A phenylalanine on a short helix is the landmark of this site on 1-(5-phosphoribosyl)-5-[(5-phosphoribosylamino)methylideneamino] imidazole-4-carboxamide isomerase, an enzyme of histidine biosynthesis. The binder is a 93-residue minibinder. All structures and effects on binding described here are computed, not measured.

Target sequence: MTTSAQSVLELLPAVDIVDGQAVRLLQGEAGSETSYGTPLEAALNWQNDGAEWVHMVDLDAAFGRGNNAALISDVVSQLNVKVELSGGLRDDESLERALELGVARVNLGTAALENPEWTRKAIDRFGDKIAVGLDVRGTTLAGRGWTKEGGDLWEVLARLEDAGCARYVVTDVTKDGTLQGPNVELLRQMVEKTGKPVVASGGISSLEDLRVLRELVPLGVEGAIVGKALYAGAFTLPEALDVAGRR

Starting binder: MARSRLTPEERREVKRILDRPDGGIDPETKVLYIARMFGLDLKAAFEAVVEHYPDLVDDFQRALDNTGNPEFRDLSDELHDILDRIRRRRRRR

In silico complex, binder last:
């Protein structure tokens, strides 16, 4: 819940998981040297820096190469902070497995575009534990791997609103994985069309970007997923939390 | 030592992997994932991934032009050459 007088932008530092390791920007020859150890160690580092959420991406599940479910379950059981999990959530089996891990929330991606009826049922069953990720290119959605059009953004949004979706994670695909800054105009348009919380994703590169996003909190931008800027050292998490309104 | 080539079986595996991604995985992460999984040097991984996603050449260009990763910057000329070759192939189709 946000208020104008004491607005807080919730920060979700990202942990990308490959082969049971927490990783930052893999590279071919020397990529293993940039490993941040176990997912527990990475999540604890963010918790110790003051985060109240961690956004985990199971890249193996996302690419269809198994999953890291047992490891994530173990990590969640040892944290005092909440975990949002994404990657490979496409059917009842994967969704139920993810929620049984003890995560507080899951993010549905391509499945929400390809399987509207299943998505509606998932929302009916699990309510505010479901967030839907919207990967936006202009006014259309980018589907599977960003190579497939996923429909008109506003038509899909209307459908998800009718289904009772509780929360949206909004990514401008032209900014994701870059340090170009967030698409503030897109976020403003989203919060004007939905009364539900919106989480910003992609392009965050500076503390000033976070200050700008915080100004949108009274309008409905409840939080931001932060990845590359933290790992690139553009700012520290304590600095980001201070700007975001955490004490 | 990083490799510069995939076997035919490994190319089929790369195709299978890249056909599956959930949305929300940016161009750089796709390249780095493949590089890690197959022990490829960055240039070879970039080429394999972009060849799989020829419709995303502009997205890869944007990621490369705005990268925060020094390894991508250090190879910028070679990676742009790969993008140009793929664009030329698309025009001939």
């Amino acid at each position: 819940m946000t208020t104008s007088a004491q607005s807080v932008l919730e920060l979700l530092p990202a942990v990308d998981i490959v082969d049971g390791q927490a990783v930052r920007l893999l590279q071919g020859e020397a990529g293993s040297e940039t490993s941040y150890g176990t997912p527990l160690e990475a999540a604890l580092n963010w918790q110790n820096d003051g985060a109240e959420w961690v956004h985990m991406v199971d890249l193996d599940a996302a690419f269809g190469r198994g999953n890291n479910a047992a490891l994530i379950s173990d990590v969640v059981s040892q944290l005092n902070v909440k975990v949002e999990l994404s990657g490979g959530l496409r059917d009842d089996e994967s969704l139920e497995r993810a929620l049984e891990l003890g995560v507080a929330r899951v993010n549905l991606g391509t499945a929400a575009l390809e399987n509207p009826e299943w998505t509606r049922k998932a929302i009916d069953r699990f309510g505010d534990k479901i967030a839907v990720g919207l990967d936006v290119r202009g006014t259309t959605l980018a589907g599977r791997g960003w190579t497939k059009e996923g429909g008109d953004l506003w038509e899909v949004l209307a459908r998800l609103e009718d289904a009772g979706c509780a929360r949206y994670v909004v990514t401008d695909v032209t900014k994701d994985g870059t340090l170009q800054g967030p698409n503030v105009e897109l976020l403003r348009q989203m919060v004007e069309k939905t009364g539900k919380p919106v989480v910003a994703s992609g392009g965050i590169s500076s503390l000033e970007d976070l200050r700008v996003l915080r100004e949108l909190v009274p309008l409905g931008v409840e939080g931001a997923i932060v990845g590359k800027a933290l790992y690139a050292g553009a700012f520290t998490l304590p600095e980001a939390l201070d700007v975001a309104g955490r004490r | 030592m990083a490799r510069s080539r995939l076997t035919p079986e490994e190319r089929r595996e790369v195709k299978r992997i890249l056909d599956r991604p959930d949305g929300g995985i940016d161009p750089e992460t796709k390249v780095l994932y493949i590089a890690r999984m197959f022990g490829l040097d960055l240039k070879a991984a970039f080429e394999a991934v972009v060849e799989h996603y020829p419709d995303l050449v502009d997205d890869f260009q944007r990621a490369l032009d705005n990268t925060g990763n020094p390894e991508f910057r250090d190879l910028s000329d070679e990676l742009h050459d790969i993008l140009d070759r793929i664009r030329r192939r698309r025009r001939r189709r």

At the start, that residue, target Phe63, is surrounded by binder Ile17, Arg20, Pro21, Ile25 and Tyr33. Each variant is made from the best design so far, called the parent sequence, and compared with it.

What does D41N do in a binder loop? Predicted affinity stays about the same. Neither aspartate nor asparagine keeps a lasting contact with the target, so this charge seems to matter little. The parent sequence is retained.

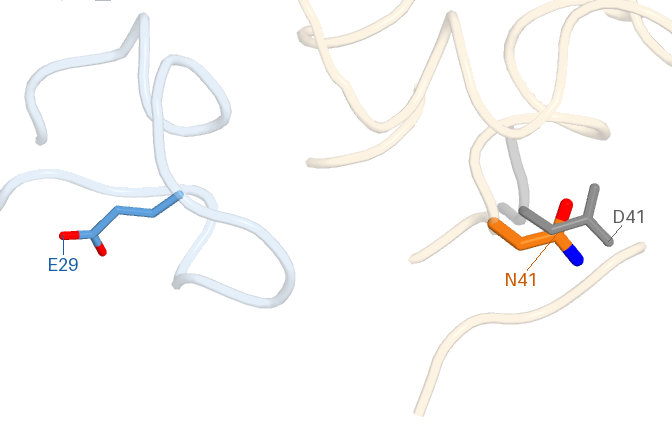
D41N near target Glu29, with the old side chain gray, the new one orange and the target's residues blue. Throughout, dashed lines are the polar contacts of just the one model drawn; only those that persist from model to model count as bonds in the text.

How does L56Y fare in another loop? It comes out ahead in the prediction and becomes the parent sequence. Leucine lies against target Trp146 and Thr147, whereas tyrosine lies against Trp146 and Arg137. A flat aromatic ring can pair with both tryptophan and the charged end of arginine, which may explain the gain.

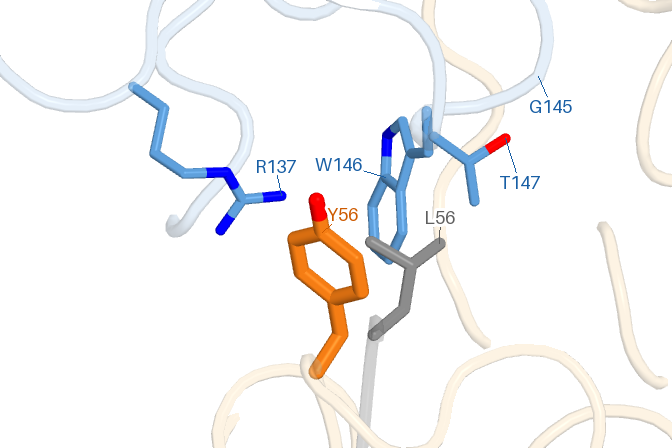
L56Y with target Arg137, Gly145, Trp146 and Thr147.

What follows from combining P21F, D26W, R62Q and E71F? Computed binding goes down sharply, and the variant is dropped. Binder Trp26 reaches target Trp146 and Val173 but gives up the aspartate's salt bridge to Lys228. Binder Phe21 touches target Phe63, while binder Arg20 and Ile25 lose that ring. Either disturbance could contribute, but no replacement is isolated.

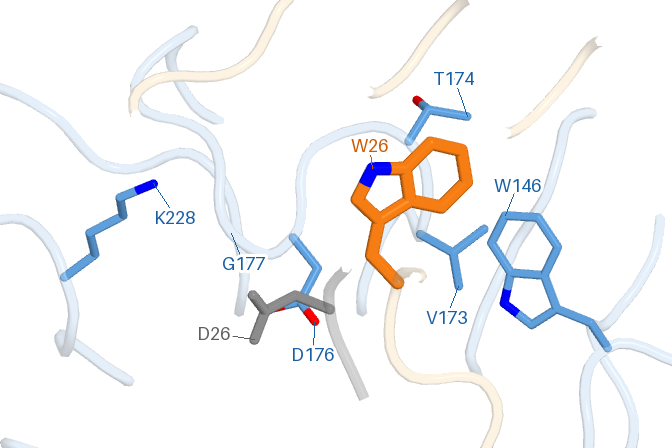
D26W with target Trp146, Val173, Asp176 and Lys228.

Where do D19N, K30P, Y53F and T67V lead? This variant is far less likely to bind, by the model, and is set aside. It cannot be placed reliably, so its contacts are unknown. In the parent sequence, Lys30 and Tyr53 both touch target Trp146, and Tyr53 hydrogen-bonds to the backbone of target Gly145. Phenylalanine lacks that hydroxyl, and proline may disrupt the binder's second helix, though neither explanation is tested alone.

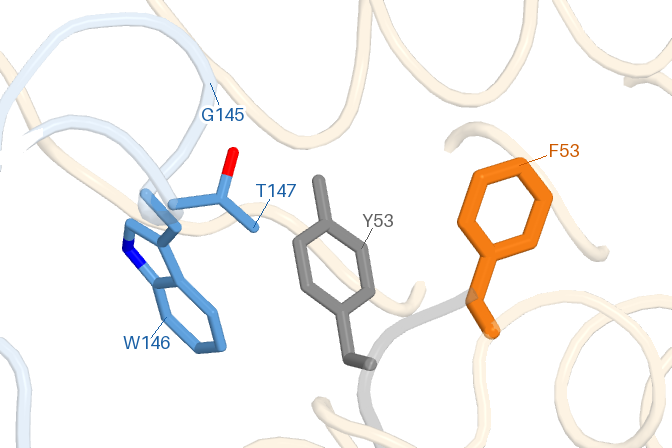
Y53F laid onto the earlier design's pose, with target Gly145, Trp146 and Thr147.

What happens with I17L, R20N, P21A and G68M? Predicted affinity increases, and all four enter the parent sequence. Binder Leu17 and Ala21 keep their predecessors' contacts, including target Phe63. At the end of the binder's first helix, Asn20 forms hydrogen bonds with target Arg90 and Arg144, neighbors that may suit a neutral residue better than another arginine. Where glycine only grazes the target, binder Met68 spreads from its loop across target Leu179, Ser205, Lys228, Ala229 and Ala232. The credit cannot be divided among the four.

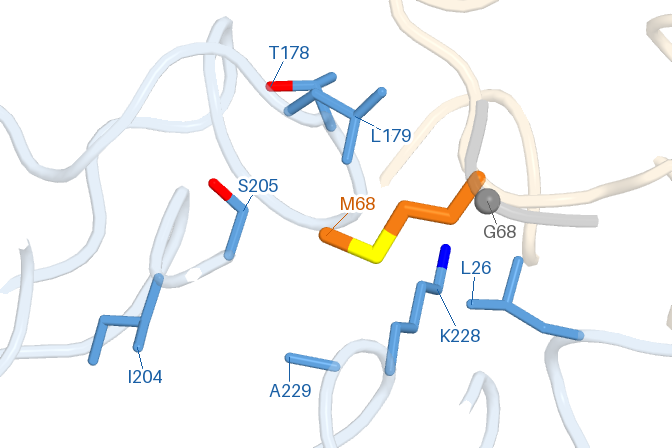
G68M with target Leu179, Ser205, Lys228 and Ala229.

How do I25L, Y53F, M68L and N69M work together? They come out far behind in the prediction and are not kept. The binder shifts: its Phe53 leaves target Trp146, its Leu68 retains only target Lys228, which binder Met69 also touches, and its Asn20 loses the bond to target Arg144. With so much moving, no single cause stands out.

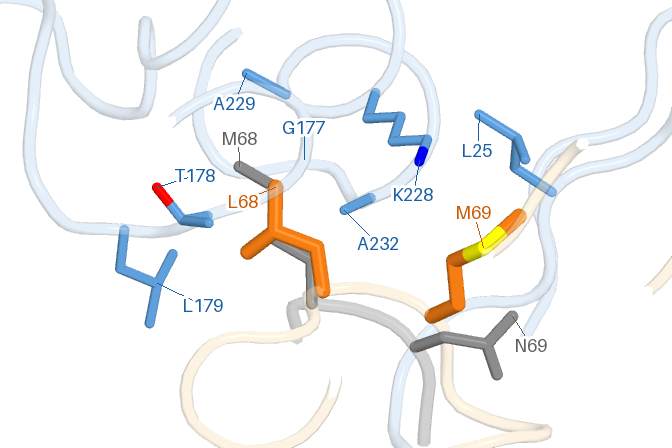
M68L and N69M with target Leu179, Lys228, Ala229 and Ala232.

What is the effect of removing a hydroxyl with Y56F? Computed binding holds about level, and tyrosine stays. Phenylalanine loses a hydrogen bond to the backbone of target Trp146 but still rests against Arg137 and Trp146. This suggests that the ring is the useful part.

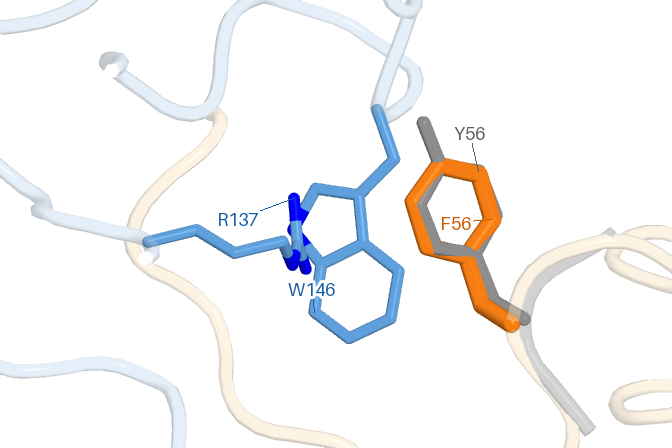
Y56F with target Arg137 and Trp146.

What about D19L, N20A, P27E and K30Y? Predicted affinity decreases, so the parent sequence stands. Binder Ala20 cannot make asparagine's side-chain bonds to target Arg90 and Arg144, although its backbone bonds to the latter. Binder Glu27 and Tyr30 still meet target Trp146, and binder Leu19 remains marginal. The lost polar contacts are one plausible cause.

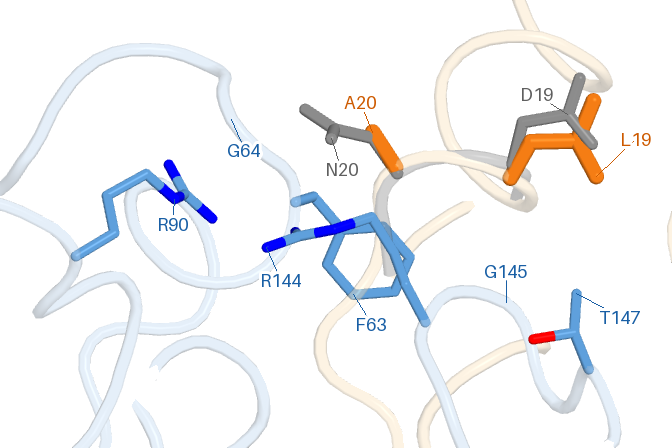
N20A and D19L with target Phe63, Arg90, Arg144 and Gly145.

How does the binder respond to R16M, K30V, Y33K and M37S in its first two helices? Computed binding goes down steeply, and none is carried forward. Binder Lys33 forms a salt bridge with target Asp60 but lacks tyrosine's contacts with target Val18 and Leu59. Binder Met16 and Ser37 lose touch with target Gly64 and Arg65, respectively. The new charge pair apparently cannot offset the combined losses.

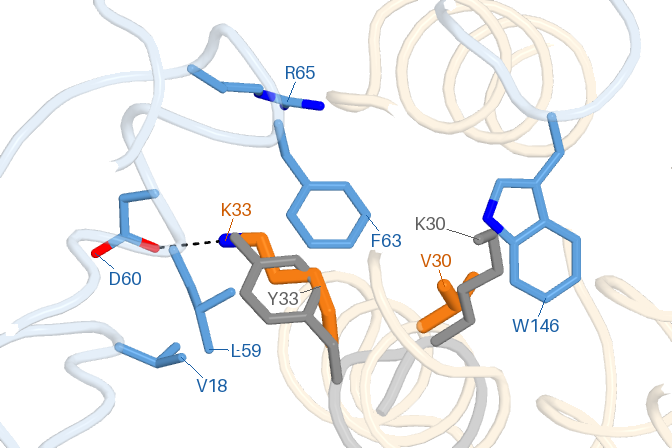
Y33K and K30V with target Val18, Leu59, Asp60, Phe63 and Trp146.

What comes of R16E, N20E, K30L and M68D? By the model, the variant is much less likely to bind, and it is discarded. Binder Glu20 makes salt bridges with target Arg90 and Arg144, and binder Asp68 with target Lys228. However, position 16 loses its bond to target Gly64, and position 68 loses much of methionine's packing. The cost of stripping water from charged groups may also outweigh their pairing.

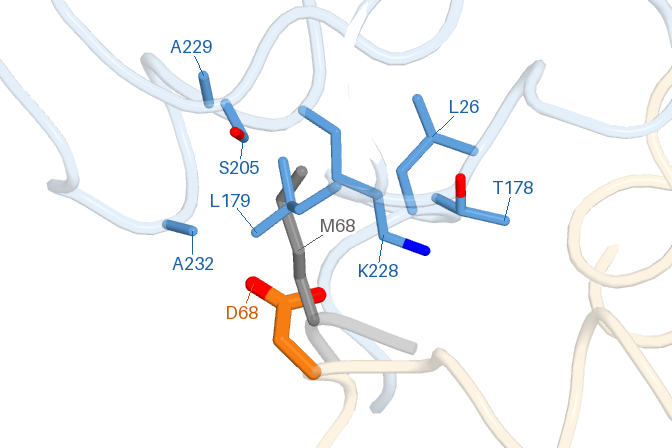
M68D with target Leu179, Ser205, Lys228, Ala229 and Ala232.

What does shortening a loop side chain with I25V do? The prediction is essentially unchanged, and isoleucine remains. Valine lets go of target Ala62 but keeps Phe63, while binder Asp55 gains a salt bridge to target Lys148. A smaller branched hydrophobic residue appears adequate here.

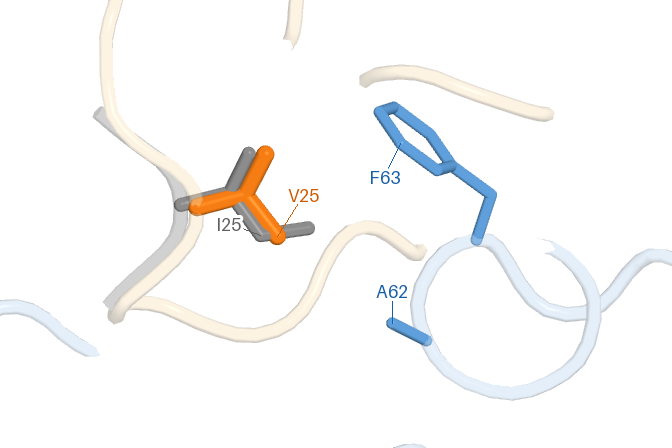
I25V with target Ala62 and Phe63.

How does K30W fare in the second helix? It comes out behind in the prediction, so lysine stays. Lysine touches target Trp146, and tryptophan adds Phe63, Gly145 and Thr147. Nearby, though, binder Asn20 loses its bond to target Arg144, and binder Asp22 its salt bridge to target Arg90. The bulky ring may gain its contacts by unsettling this polar network.

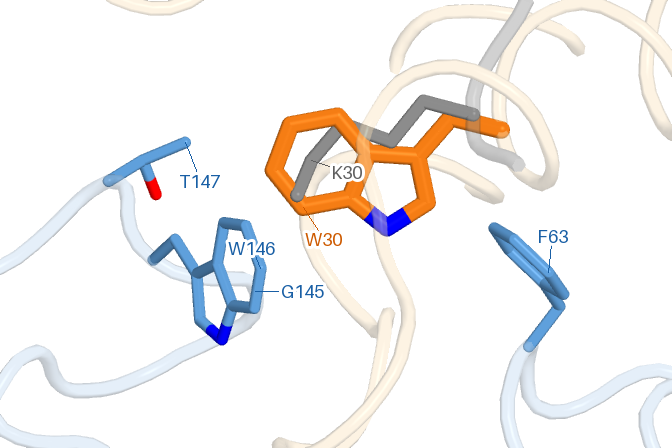
K30W with target Phe63, Gly145, Trp146 and Thr147.

What does M68I do on its own? Computed binding barely moves, and methionine is retained. Of methionine's target partners, isoleucine keeps only Ala232. The contacts do not explain the tie, but it suggests that methionine's broad reach is dispensable.

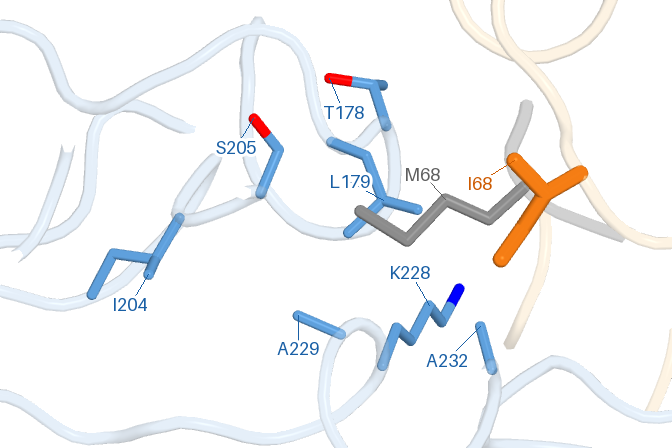
M68I with target Leu179, Ser205, Lys228, Ala229 and Ala232.

Where do A21E, E28Y, N69F and P70R take the design? Predicted affinity decreases, and the parent sequence is kept. Binder Glu21 preserves alanine's contacts. Binder Tyr28 and Phe69 both reach target Leu26 and Gly177, but the salt bridge from binder Glu28 to target Lys228 disappears, as does the bond from binder Asn20 to target Arg144. These losses may outweigh the added packing.

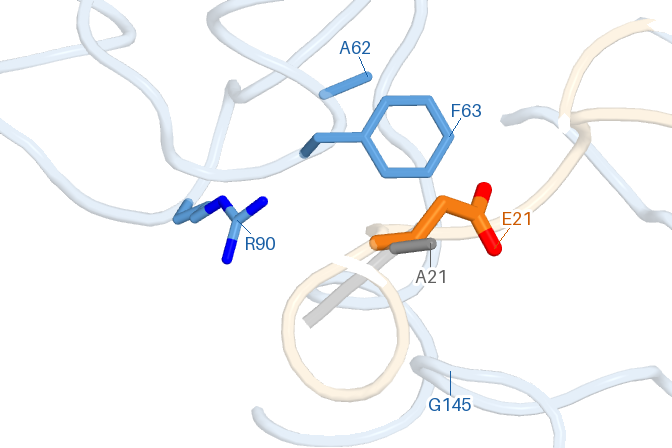
A21E with target Ala62, Phe63, Arg90 and Gly145.

What happens when D22E, E28D, R36K and R62K change shapes while preserving charges? The variant finishes about level in the prediction and is not adopted. Binder Glu22 keeps the links to target Ala62, Gly88 and Arg90, and binder Lys36 still meets target Val18. Binder Asp28 loses the salt bridge to target Lys228, so that bridge seems inessential and is unlikely to be the sole reason for the decline of the variant containing E28Y.

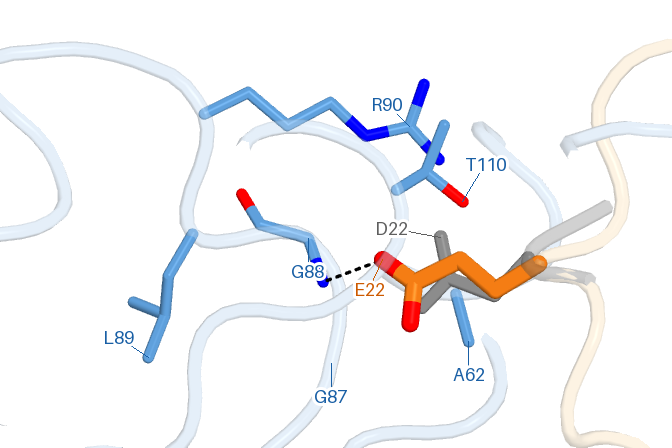
D22E with target Ala62, Gly87, Gly88, Arg90 and Thr110.

What does a different ring do in Y33H? Computed binding goes down, and tyrosine stays. Histidine still meets target Val18, Leu59 and Phe63 but loses both the packing and the hydrogen bond with Asp60. Tyrosine probably suits this spot because it covers the hydrophobic patch and also reaches the acid.

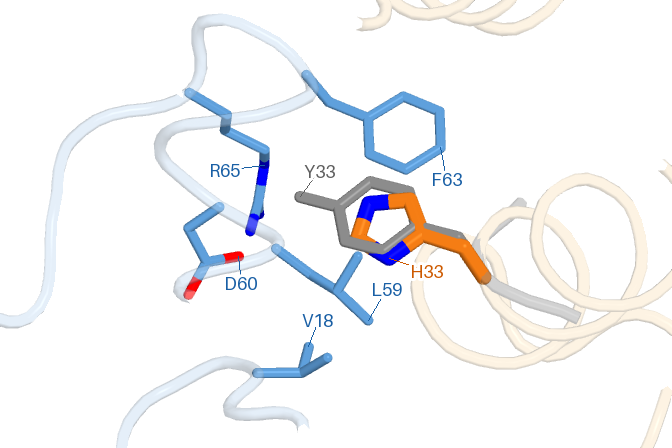
Y33H with target Val18, Leu59, Asp60 and Phe63.

How do L17I, N20D, I25T and E71L fare? Predicted affinity decreases greatly, and the variant is dropped. Binder Asp20 pairs with target Arg90, but the binder settles differently: its Thr25 leaves target Ala62 and Phe63 for Asp135, Val173 and Asp176, and its Ala21 and Asp22 lose their backbone bonds to target Gly145 and Ala62. A polar residue at 25 may help displace the loop, though it is not tested alone.

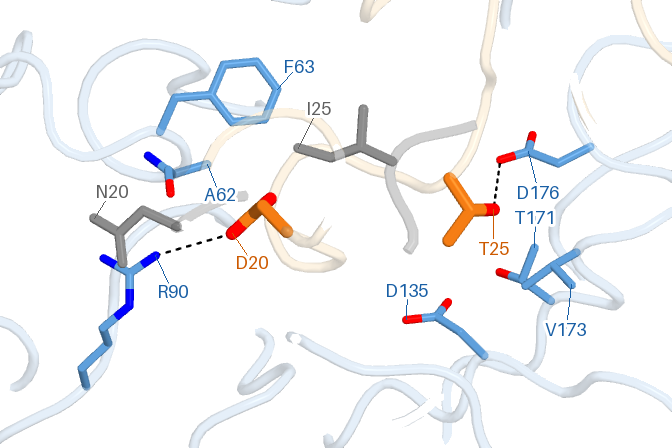
I25T and N20D with target Phe63, Arg90, Asp135, Val173 and Asp176.

What does P70R do by itself? The variant is about as likely to bind, by the model, and proline remains. Neither residue holds a contact with the target from the binder's fifth helix. The earlier decline with P70R therefore probably involves its companions, A21E, E28Y and N69F.

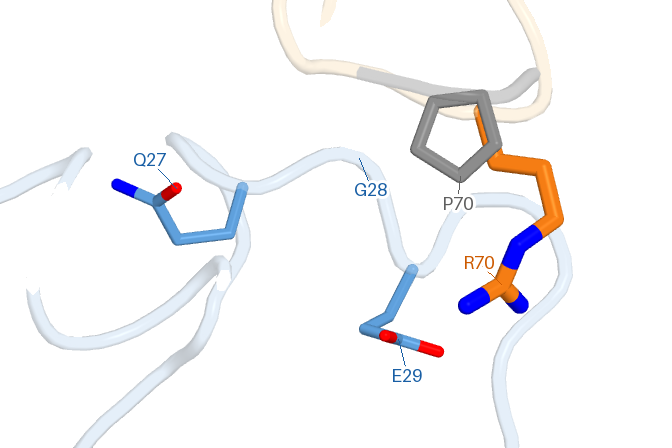
P70R near target Gln27, Gly28 and Glu29.

The best design carries I17L, R20N, P21A, L56Y and G68M. It comes out far ahead of the start in the prediction, with a confidently modelled interface.

Final sequence: MARSRLTPEERREVKRLLDNADGGIDPETKVLYIARMFGLDLKAAFEAVVEHYPDYVDDFQRALDNTMNPEFRDLSDELHDILDRIRRRRRRR

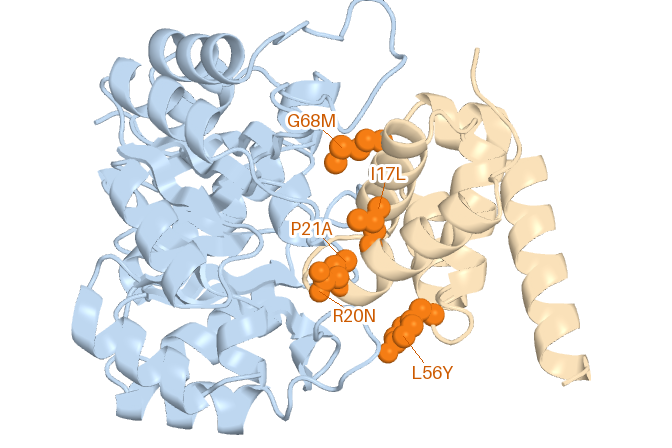
The whole final complex, with the target pale blue, the binder pale orange and side chains that differ from the start as orange spheres.

The predictions favor a binder that surrounds target Phe63 with nonpolar side chains at 17, 21 and 25, where valine also serves, and a tyrosine at 33 that reaches target Asp60. They favor an aromatic ring at 56 against target Arg137 and Trp146. The best design also has asparagine at 20 and an acid at 22 facing target Arg90, and arginine at 16 bonding to target Gly64, although the individual benefits of these are not isolated. At 68 it has a hydrophobic methionine, and isoleucine does about as well in the prediction.

The predictions disfavor tryptophan in place of binder Lys30 and histidine in place of binder Tyr33. They also disfavor combinations that put proline inside the second helix, displace the loop from 21 to 26, or trade established packing and hydrogen bonds for new salt bridges.